# Shaping a nanobody against General stress protein 18

The surface covered by the nanobody on bacterial General stress protein 18 was mostly helical, with a loop and a short stretch of strand alongside. It mixed small and nonpolar side chains with charged glutamates and arginines.

Target sequence: MKKRVAVLVTHEFEDAEYSEPVEAFRATRNSVTNIENKAGNIVYGKNRKISVSIDKGIDEVNVHEFDALLLPGGESPSRLYIDDRFVLFVRKFANTQKPIFMCPSSPILLIHAGVIKGRRITHMQSIYKDLEDAGAVLYDQEVINDNNMYISSRSTQDLPFFIQETIKVLNR

Starting nanobody: QLQLVESGGGLVQAGGSMRLSCAASGSISGYVMGWHRQAPGKQRELVAAISSYFTFYDDSVKGRFTISRDNTKNTVYLQMNSLKVEDTAVYYCARIGGGGDERTYWGQGTQVTVSS

A model of the two together, with the target as the first chain:
């Protein structure tokens, strides 16, 4: 069954955390919509290997248009949470109980959205304290799937485990 | 121009096994490779896919089929066990995407016929 995946992404995202999941989603017959400030914008990964063309601006989309949300890591989540529009979109999306796919640094965006408390999460070490203070239930595992709602990845090296799990969730 | 050549198809009894091979004329490293099949009167459907970072199986073949690859030989395989009459189809090798290229390249296909 084909699913519609929203991607919230801006400059300095972790290149592989965008490109590899997106390639896997498309290869398994899912559609991907890249969302940032404005359609037609180009955003660049932190390693300058990948550029992403933005399909829709944040003011042009509704959570009901999508079946899942991907949040690439790097510095992109930290750049996004300073704009309330992205935080509100994430909060609304989480409230639909549809899957959110979180790369290692991207759970910080869910902290700012106020939707992480009590959720089972893995993460990169640098945000451990922020997640602990926000009341997440923390694990040190390659990937954690919390009830098909929050799927999180520990590190870029664990990306194959993360991608495998996200594909299973998308193709239910 | 990338060329994909399937081999290994043929006639097999239900419950049997068969292995398909797909030789690529260029590198498959860094790409998503897949097997699709098309039964008479049906649309071509994805059966299995593999890359350096994931594998995928359609629910109808999960546990019976195994996709694998050898990047040094630029070859993709599909091991098919416990074959059913419903698996009868033309099987196509594909380079589905990767490296920023979303274009799908197809082989000519190989017939697999499972008889009861």
């Amino acid at each position: 069954m084909k699913k519609r995946v929203a991607v919230l992404v801006t400059h300095e995202f972790e290149d592989a955390e965008y490109s590899e999941p997106v390639e896997a989603f498309r290869a398994t017959r899912n559609s991907v919509t890249n969302i940032e400030n404005k359609a037609g914008n180009i955003v660049y990964g932190k390693n300058r290997k990948i550029s992403v063309s933005i399909d829709k601006g944040i003011d042009e989309v509704n959570v009901h248009e999508f079946d899942a949300l991907l949040l690439p890591g790097g510095e992109s989540p930290s750049r996004l949470y300073i704009d309330d529009r992205f935080v509100l979109f994430v909060r609304k999306f989480a409230n639909t109980q549809k899957p959110i796919f979180m790369c290692p640094s991207s759970p910080i965006l869910l902290i700012h959205a106020g939707v992480i408390k009590g959720r089972r999460i893995t993460h990169m070490q640098s945000i451990y304290k922020d997640l602990e203070d926000a009341g997440a239930v923390l694990y040190d595992q390659e990937v954690i799937n919390d009830n098909n709602m929050y799927i999180s990845s520990r590190s870029t090296q664990d990306l194959p485990f993360f991608i495998q799990e996200t594909i299973k969730v998308l193709n239910r | 121009q990338l060329q994909l050549v399937e081999s290994g198809g043929g006639l097999v009894q239900a419950g049997g096994s068969m292995r398909l091979s797909c030789a690529a004329s260029g590198s498959i490293s860094g790409y998503v490779m897949g097997w699709h099949r098309q039964a008479p009167g049906k649309q071509r459907e994805l059966v299995a896919a593999i890359s350096s970072y994931f594998t995928f199986y359609d629910d109808s073949v999960k546990g019976r089929f195994t996709i694998s690859r050898d990047n040094t030989k630029n070859t993709v395989y599909l091991q098919m066990n416990s074959l059913k009459v419903e698996d009868t189809a033309v099987y196509y090798c594909a380079r589905i995407g990767g490296g920023g290229d979303e274009r799908t390249y197809w082989g000519q296909g190989t017939q697999v016929t499972v008889s009861s």

One helical stretch of the target ran from Tyr18 to Thr28, followed by Arg29 in the loop, and another from Leu159 to Asn171. Numbering is sequential along each chain and follows no antibody scheme.

All structures and changes in binding were computed, not measured. Each trial altered the current lead, meaning the best design so far, and was compared with it.

## Trial 1: tyrosine 53 to arginine

Swapping tyrosine 53 to arginine in the binder's CDR2 loop was computed to be unfavorable. Neither the starting design nor the variant could be placed reliably on the target, so contacts offered no explanation.

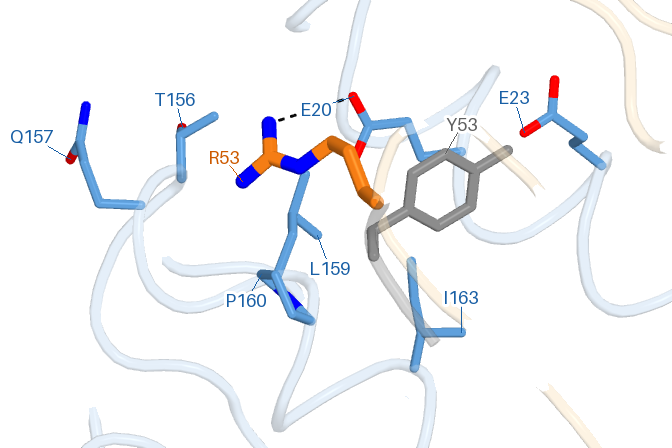
Tyrosine 53 to arginine, with the old side chain gray, the new one orange and target residues, including Glu20, Pro160 and Ile163, blue. The close-ups each come from a single predicted structure, whose polar contacts are dashed; the discussion ignores those that don't recur across predictions.

## Trial 2: isoleucine 96 to phenylalanine

Changing isoleucine 96 to phenylalanine in CDR3 ranked worse. A branched side chain became a larger ring, but the binding position remained uncertain, and the starting design stayed the current lead.

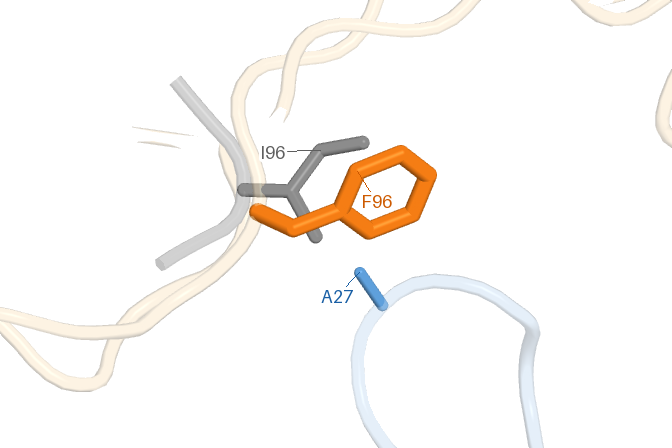
Isoleucine 96 to phenylalanine, beside target Ala27.

## Trial 3: glycine 99 to valine

Predicted affinity was far higher after the CDR3 swap of glycine 99 to valine, which became the current lead. The binder now had a well-defined position. Val99 lay against target Tyr18, Ser19 and Glu23, and its backbone hydrogen-bonded to Glu23. Valine probably supplied packing surface that glycine lacked, while also restraining the loop.

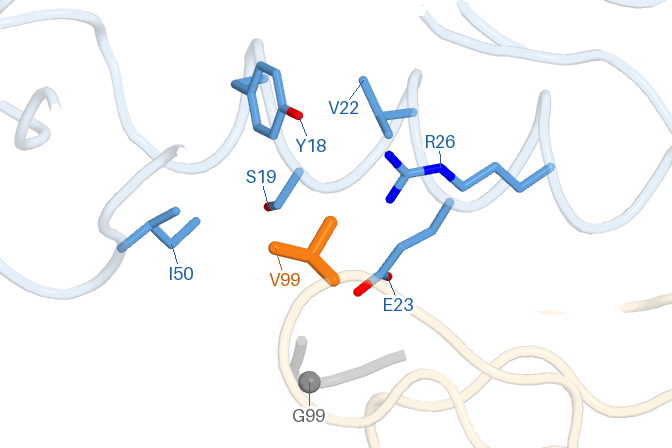
Glycine 99 to valine near target Tyr18, Ser19 and Glu23, with the old binder laid onto the new pose.

## Trial 4: isoleucine 96 to tyrosine

The swap of isoleucine 96 to tyrosine ranked far worse. Ile96 had rested on target Ala27, whereas the variant had no dependable placement. Together with the phenylalanine result, this suggested too little room for an aromatic ring.

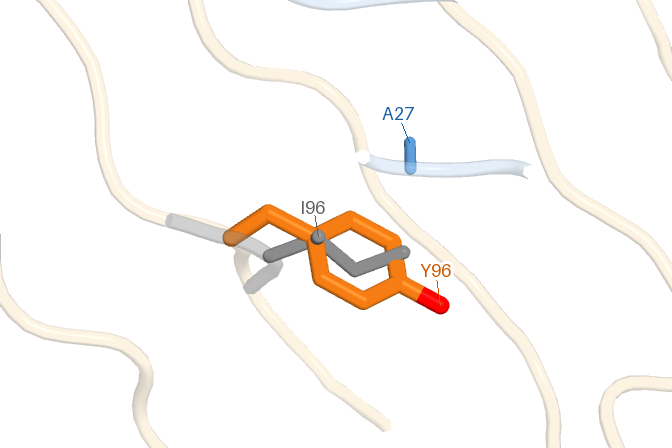
Isoleucine 96 to tyrosine near target Ala27, with the variant laid onto the earlier design's pose.

## Trial 5: glycine 98 to valine

Changing glycine 98 to valine in CDR3 left predicted affinity about the same, and the swap was not kept. Glycine had only grazed target Glu23, while valine packed against it. Added contact alone did not ensure a computed gain.

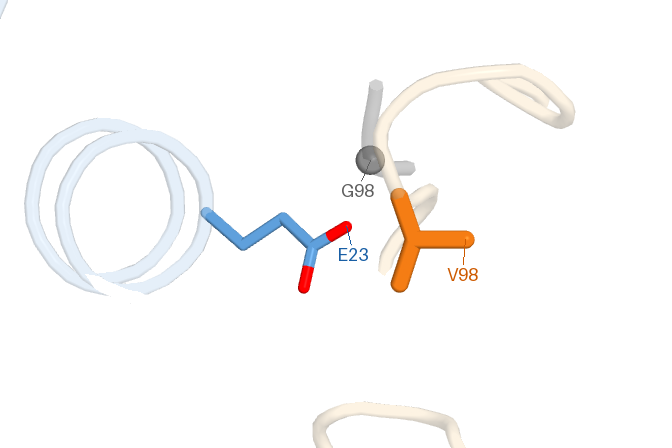
Glycine 98 to valine, beside target Glu23.

## Trial 6: phenylalanine 54 to isoleucine

In CDR2, phenylalanine 54 to isoleucine was computed to be strongly unfavorable. The ring had touched target Ala24 and Ile163, bridging the two helical stretches, and without it the binder's placement became uncertain. The shorter, branched isoleucine probably could not fill that space.

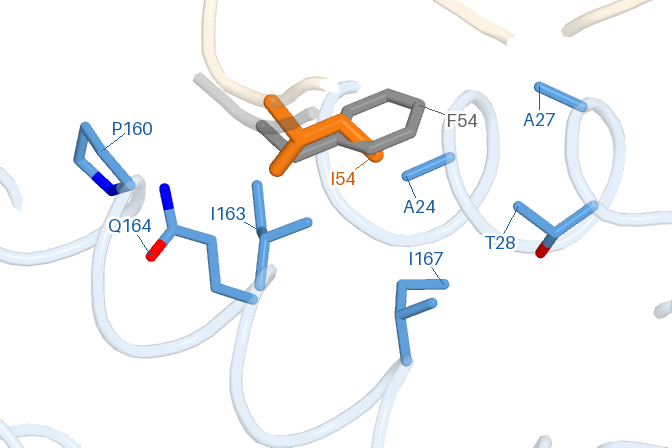
Phenylalanine 54 to isoleucine, with target residues including Ala24, Ile163 and Ile167.

## Trial 7: phenylalanine 56 to leucine

Predicted affinity was far lower with phenylalanine 56 changed to leucine, also in CDR2. Phe56 had lain on target Thr28, but leucine met Ala24 and Ile167 instead.

Binder Tyr53 lost its hydrogen bond to target Glu23 and its packing against Pro160 and Ile163, and moved onto Ala16. Binder Val32 reached target Glu23, and binder Ser51 hydrogen-bonded to target Glu20. Such widespread changes suggested that the whole nanobody had shifted into a poorer fit.

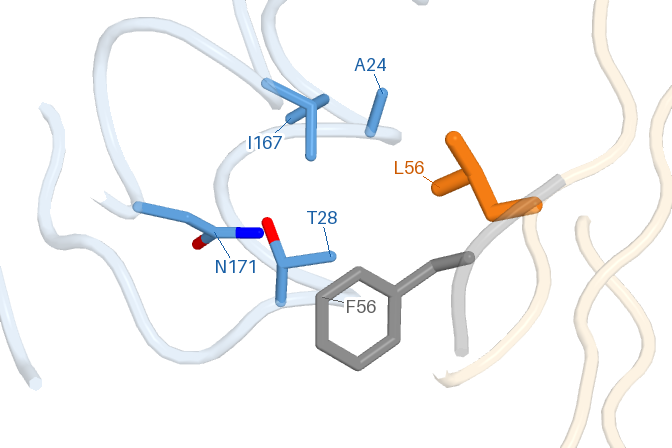
Phenylalanine 56 to leucine, with target Ala24, Thr28, Ile167 and Asn171.

## Trial 8: glutamate 102 to leucine

The CDR3 swap of glutamate 102 to leucine ranked worse. Both side chains only brushed target Arg26, so the contacts did not explain the difference.

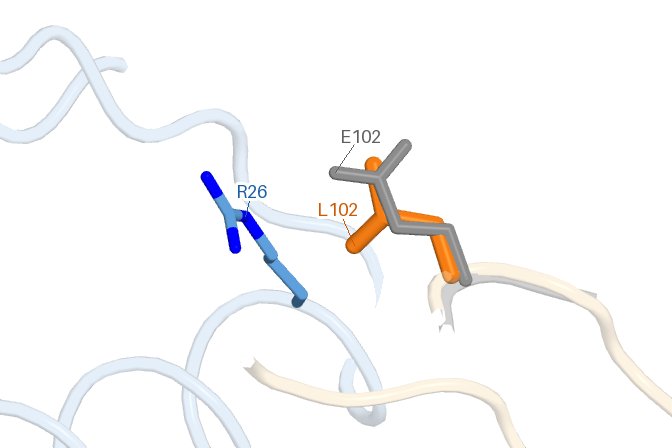
Glutamate 102 to leucine, near target Arg26.

## Trial 9: glutamate 102 to proline

Glutamate 102 to proline was computed to be favorable and joined Val99 in the current lead. Proline gave up the faint contact with target Arg26 and made no lasting one of its own. Elsewhere, binder Asp58 gained a salt bridge with target Arg29, while binder Tyr53 gained packing against target Leu159 and lost its hydrogen bond to Glu23.

Leucine had also removed the charge, so that change alone could not account for the gain. Proline's restricted backbone may have held CDR3 in a more suitable shape.

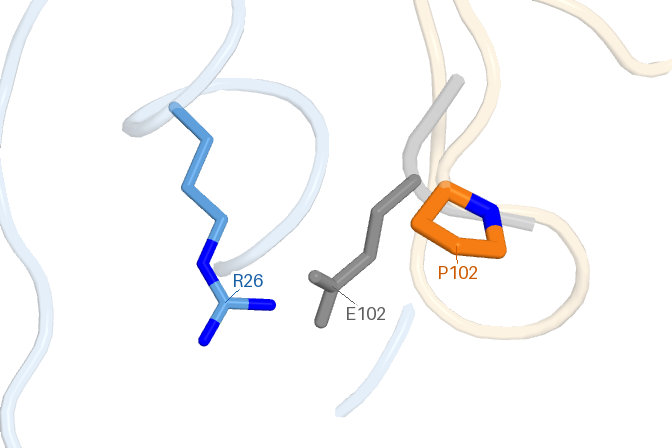
Glutamate 102 to proline, near target Arg26.

## Trial 10: phenylalanine 56 to tyrosine

Changing phenylalanine 56 to tyrosine lowered predicted affinity. The ring stayed on target Thr28 but traded Asn171 for Ile167. Binder Tyr53 left target Leu159, and the salt bridge from binder Asp58 to target Arg29 disappeared. Accommodating the extra hydroxyl may have nudged CDR2 out of position.

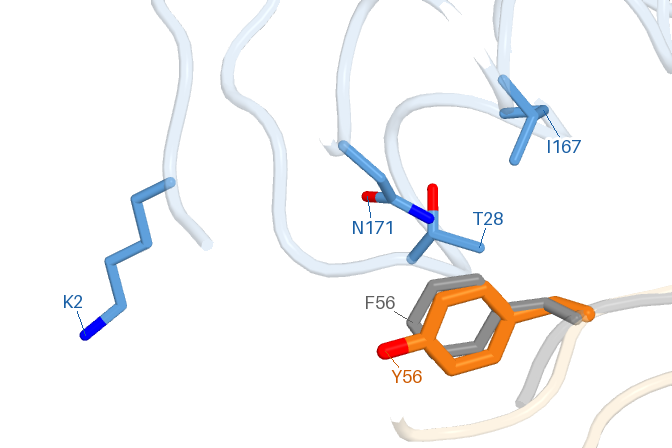
Phenylalanine 56 to tyrosine, with target Lys2, Thr28, Ile167 and Asn171.

## Trial 11: tyrosine 53 to arginine

Tyrosine 53 to arginine, now made in the current lead, ranked far worse. Tyrosine had nestled against target Glu20, Leu159, Pro160 and Ile163, whereas the variant could not be positioned with confidence. Although arginine could in principle pair with Glu20, this largely nonpolar patch probably suited a ring better than a flexible, charged chain.

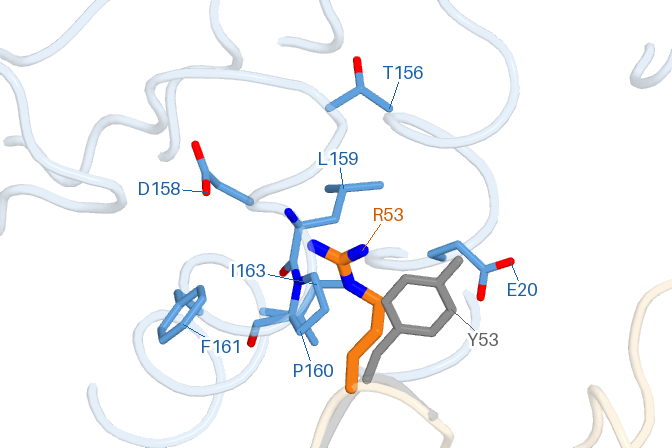
Tyrosine 53 to arginine near target Glu20, Leu159, Pro160 and Ile163, with the variant laid onto the earlier design's pose.

## Trial 12: threonine 55 to isoleucine and glycine 98 to threonine

Together, threonine 55 to isoleucine and glycine 98 to threonine gave higher predicted affinity, and both entered the current lead. In CDR2, position 55 kept its hydrogen bond to target Gln164, which came from the backbone and needed no hydroxyl. In CDR3, Thr98 packed against target Glu23, which glycine had hardly reached. Valine had made similar contact without benefit, and neither new swap was tested alone, so neither could be given the credit.

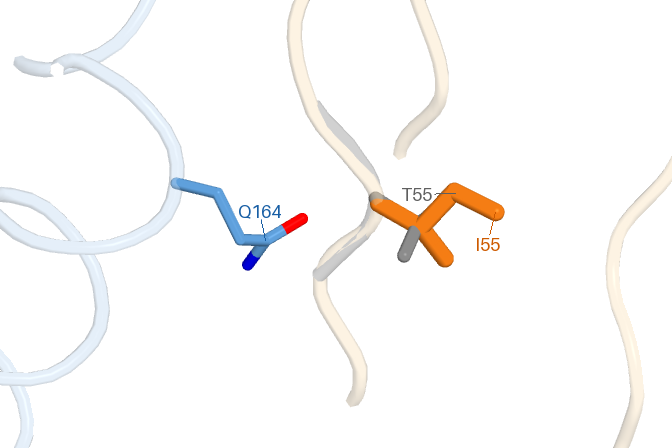
Threonine 55 to isoleucine, beside target Gln164.

## Trial 13: threonine 98 to arginine and valine 99 to leucine

Combining threonine 98 to arginine with valine 99 to leucine was computed to be unfavorable. Arg98 still lay against target Glu23 but formed no salt bridge. Val99 had touched target Tyr18, Ser19, Val22 and Glu23, whereas Leu99 retained only Ser19 and the backbone hydrogen bond to Glu23.

Binder Ile96 also left target Ala27, while binder Phe56 gained target Ile167. The longer side chains may have seated CDR3 less snugly, though their effects could not be separated.

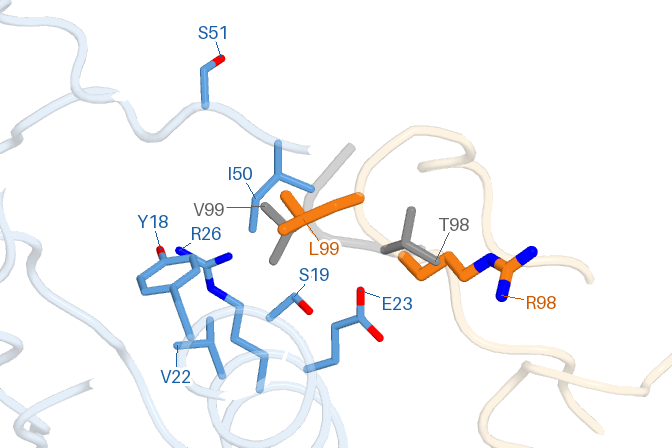
Threonine 98 to arginine and valine 99 to leucine, with target residues including Tyr18, Ser19, Val22 and Glu23.

## Trial 14: glycine 100 to isoleucine

With glycine 100 changed to isoleucine, the design ranked about level with the current lead, which was retained. This CDR3 glycine had no persistent target contact, while isoleucine reached Ile50 on the target's strand. That peripheral contact apparently added little.

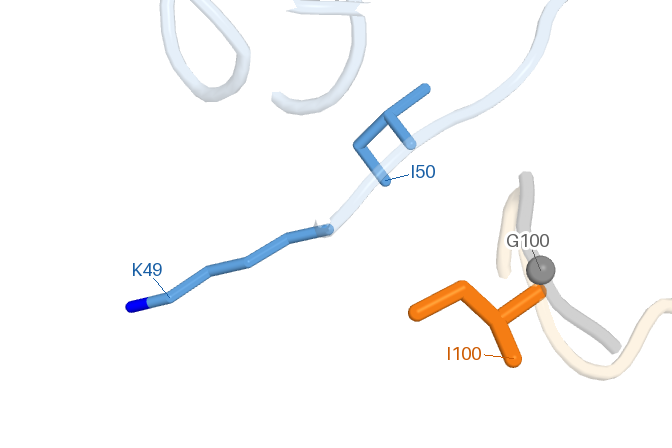
Glycine 100 to isoleucine, near target Lys49 and Ile50.

## Trial 15: tyrosine 53 to phenylalanine and phenylalanine 56 to tryptophan

Predicted affinity was lower when tyrosine 53 to phenylalanine was paired with phenylalanine 56 to tryptophan. Phe53 kept tyrosine's packing partners. Trp56 still touched target Thr28 and Arg29, added Ile167, and replaced packing against Asn171 with a hydrogen bond.

Binder Leu46, in the framework, lost its packing against target Thr28 and Arg29 and gained a backbone hydrogen bond to Arg29. The bulkier tryptophan may have displaced it, but a cost from losing the hydroxyl of Tyr53 could not be excluded.

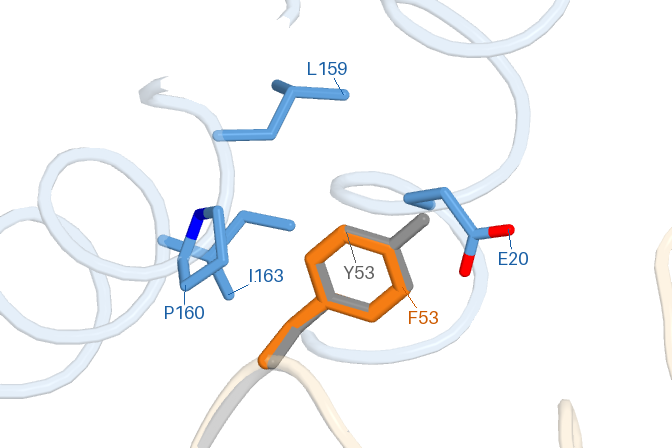
Tyrosine 53 to phenylalanine, with target Glu20, Leu159, Pro160 and Ile163.

## Trial 16: isoleucine 96 to glutamate

Isoleucine 96 to glutamate ranked better and was carried into the current lead. Both residues rested on target Ala27, so the contacts left the gain unexplained. A flexible glutamate might have fitted where the rings had not, while turning its charge toward water.

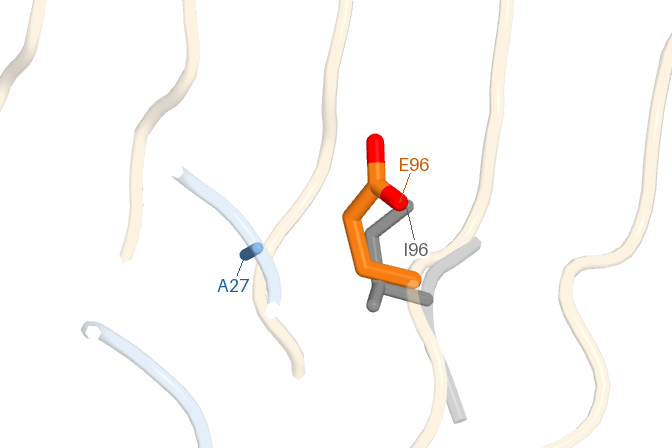
Isoleucine 96 to glutamate, beside target Ala27.

## Trial 17: phenylalanine 56 to leucine

Repeated in the current lead, phenylalanine 56 to leucine was computed to be strongly unfavorable. Phe56 had lain against target Thr28 and Asn171, and the variant lacked a reliable binding position. As in trial 7, leucine seemed unable to replace the ring's flat surface.

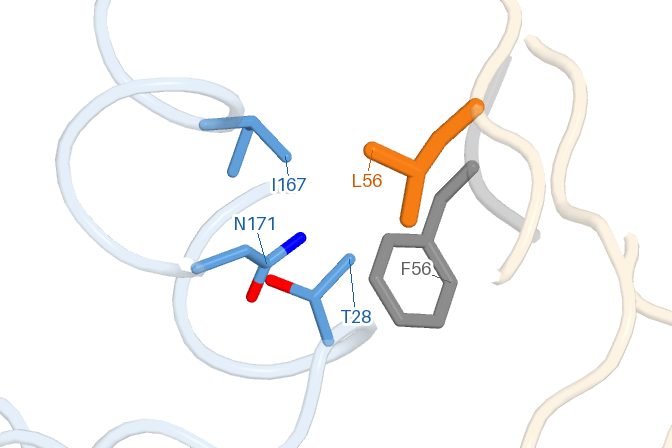
Phenylalanine 56 to leucine, with target Thr28, Ile167 and Asn171.

## The resulting design

The best design came from trial 16 and ranked far better than the start, with a confidently predicted interface. It carried threonine 55 to isoleucine, isoleucine 96 to glutamate, glycine 98 to threonine, glycine 99 to valine and glutamate 102 to proline.

Final nanobody: QLQLVESGGGLVQAGGSMRLSCAASGSISGYVMGWHRQAPGKQRELVAAISSYFIFYDDSVKGRFTISRDNTKNTVYLQMNSLKVEDTAVYYCAREGTVGDPRTYWGQGTQVTVSS

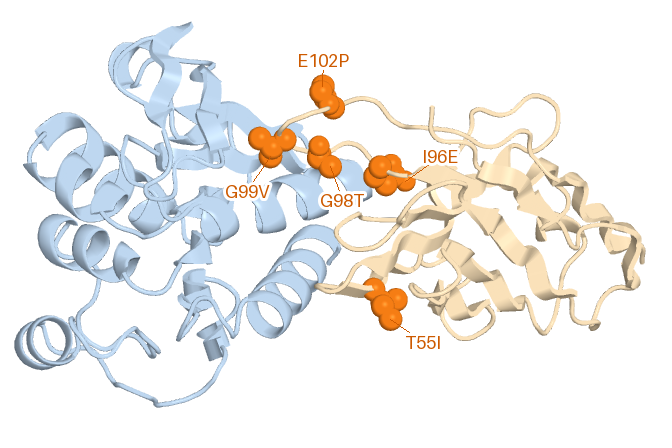
The whole final complex, with the target pale blue, the binder pale orange and side chains that differ from the start as orange spheres.

## What this target wants from a binder

The predictions favored aromatic CDR2 residues across the helices: Tyr53 against target Glu20, Leu159, Pro160 and Ile163, Phe54 between target Ala24 and Ile163, and Phe56 on target Thr28 and Asn171. The backbone of binder Ile55 bonded to target Gln164, while binder Val32 and Leu46 covered target Ala27 through Arg29.

In CDR3, they favored a compact valine at 99, with its backbone bonded to target Glu23, along with glutamate at 96 and proline at 102. Threonine at 98 was tested and favored only alongside isoleucine at 55.

The predictions argued against arginine at 53, aliphatic replacements for the rings at 54 and 56, tyrosine at 56, rings at 96 and leucine at 102. Tryptophan at 56 and longer side chains at 98 and 99 were disfavored too, though tested only in paired swaps.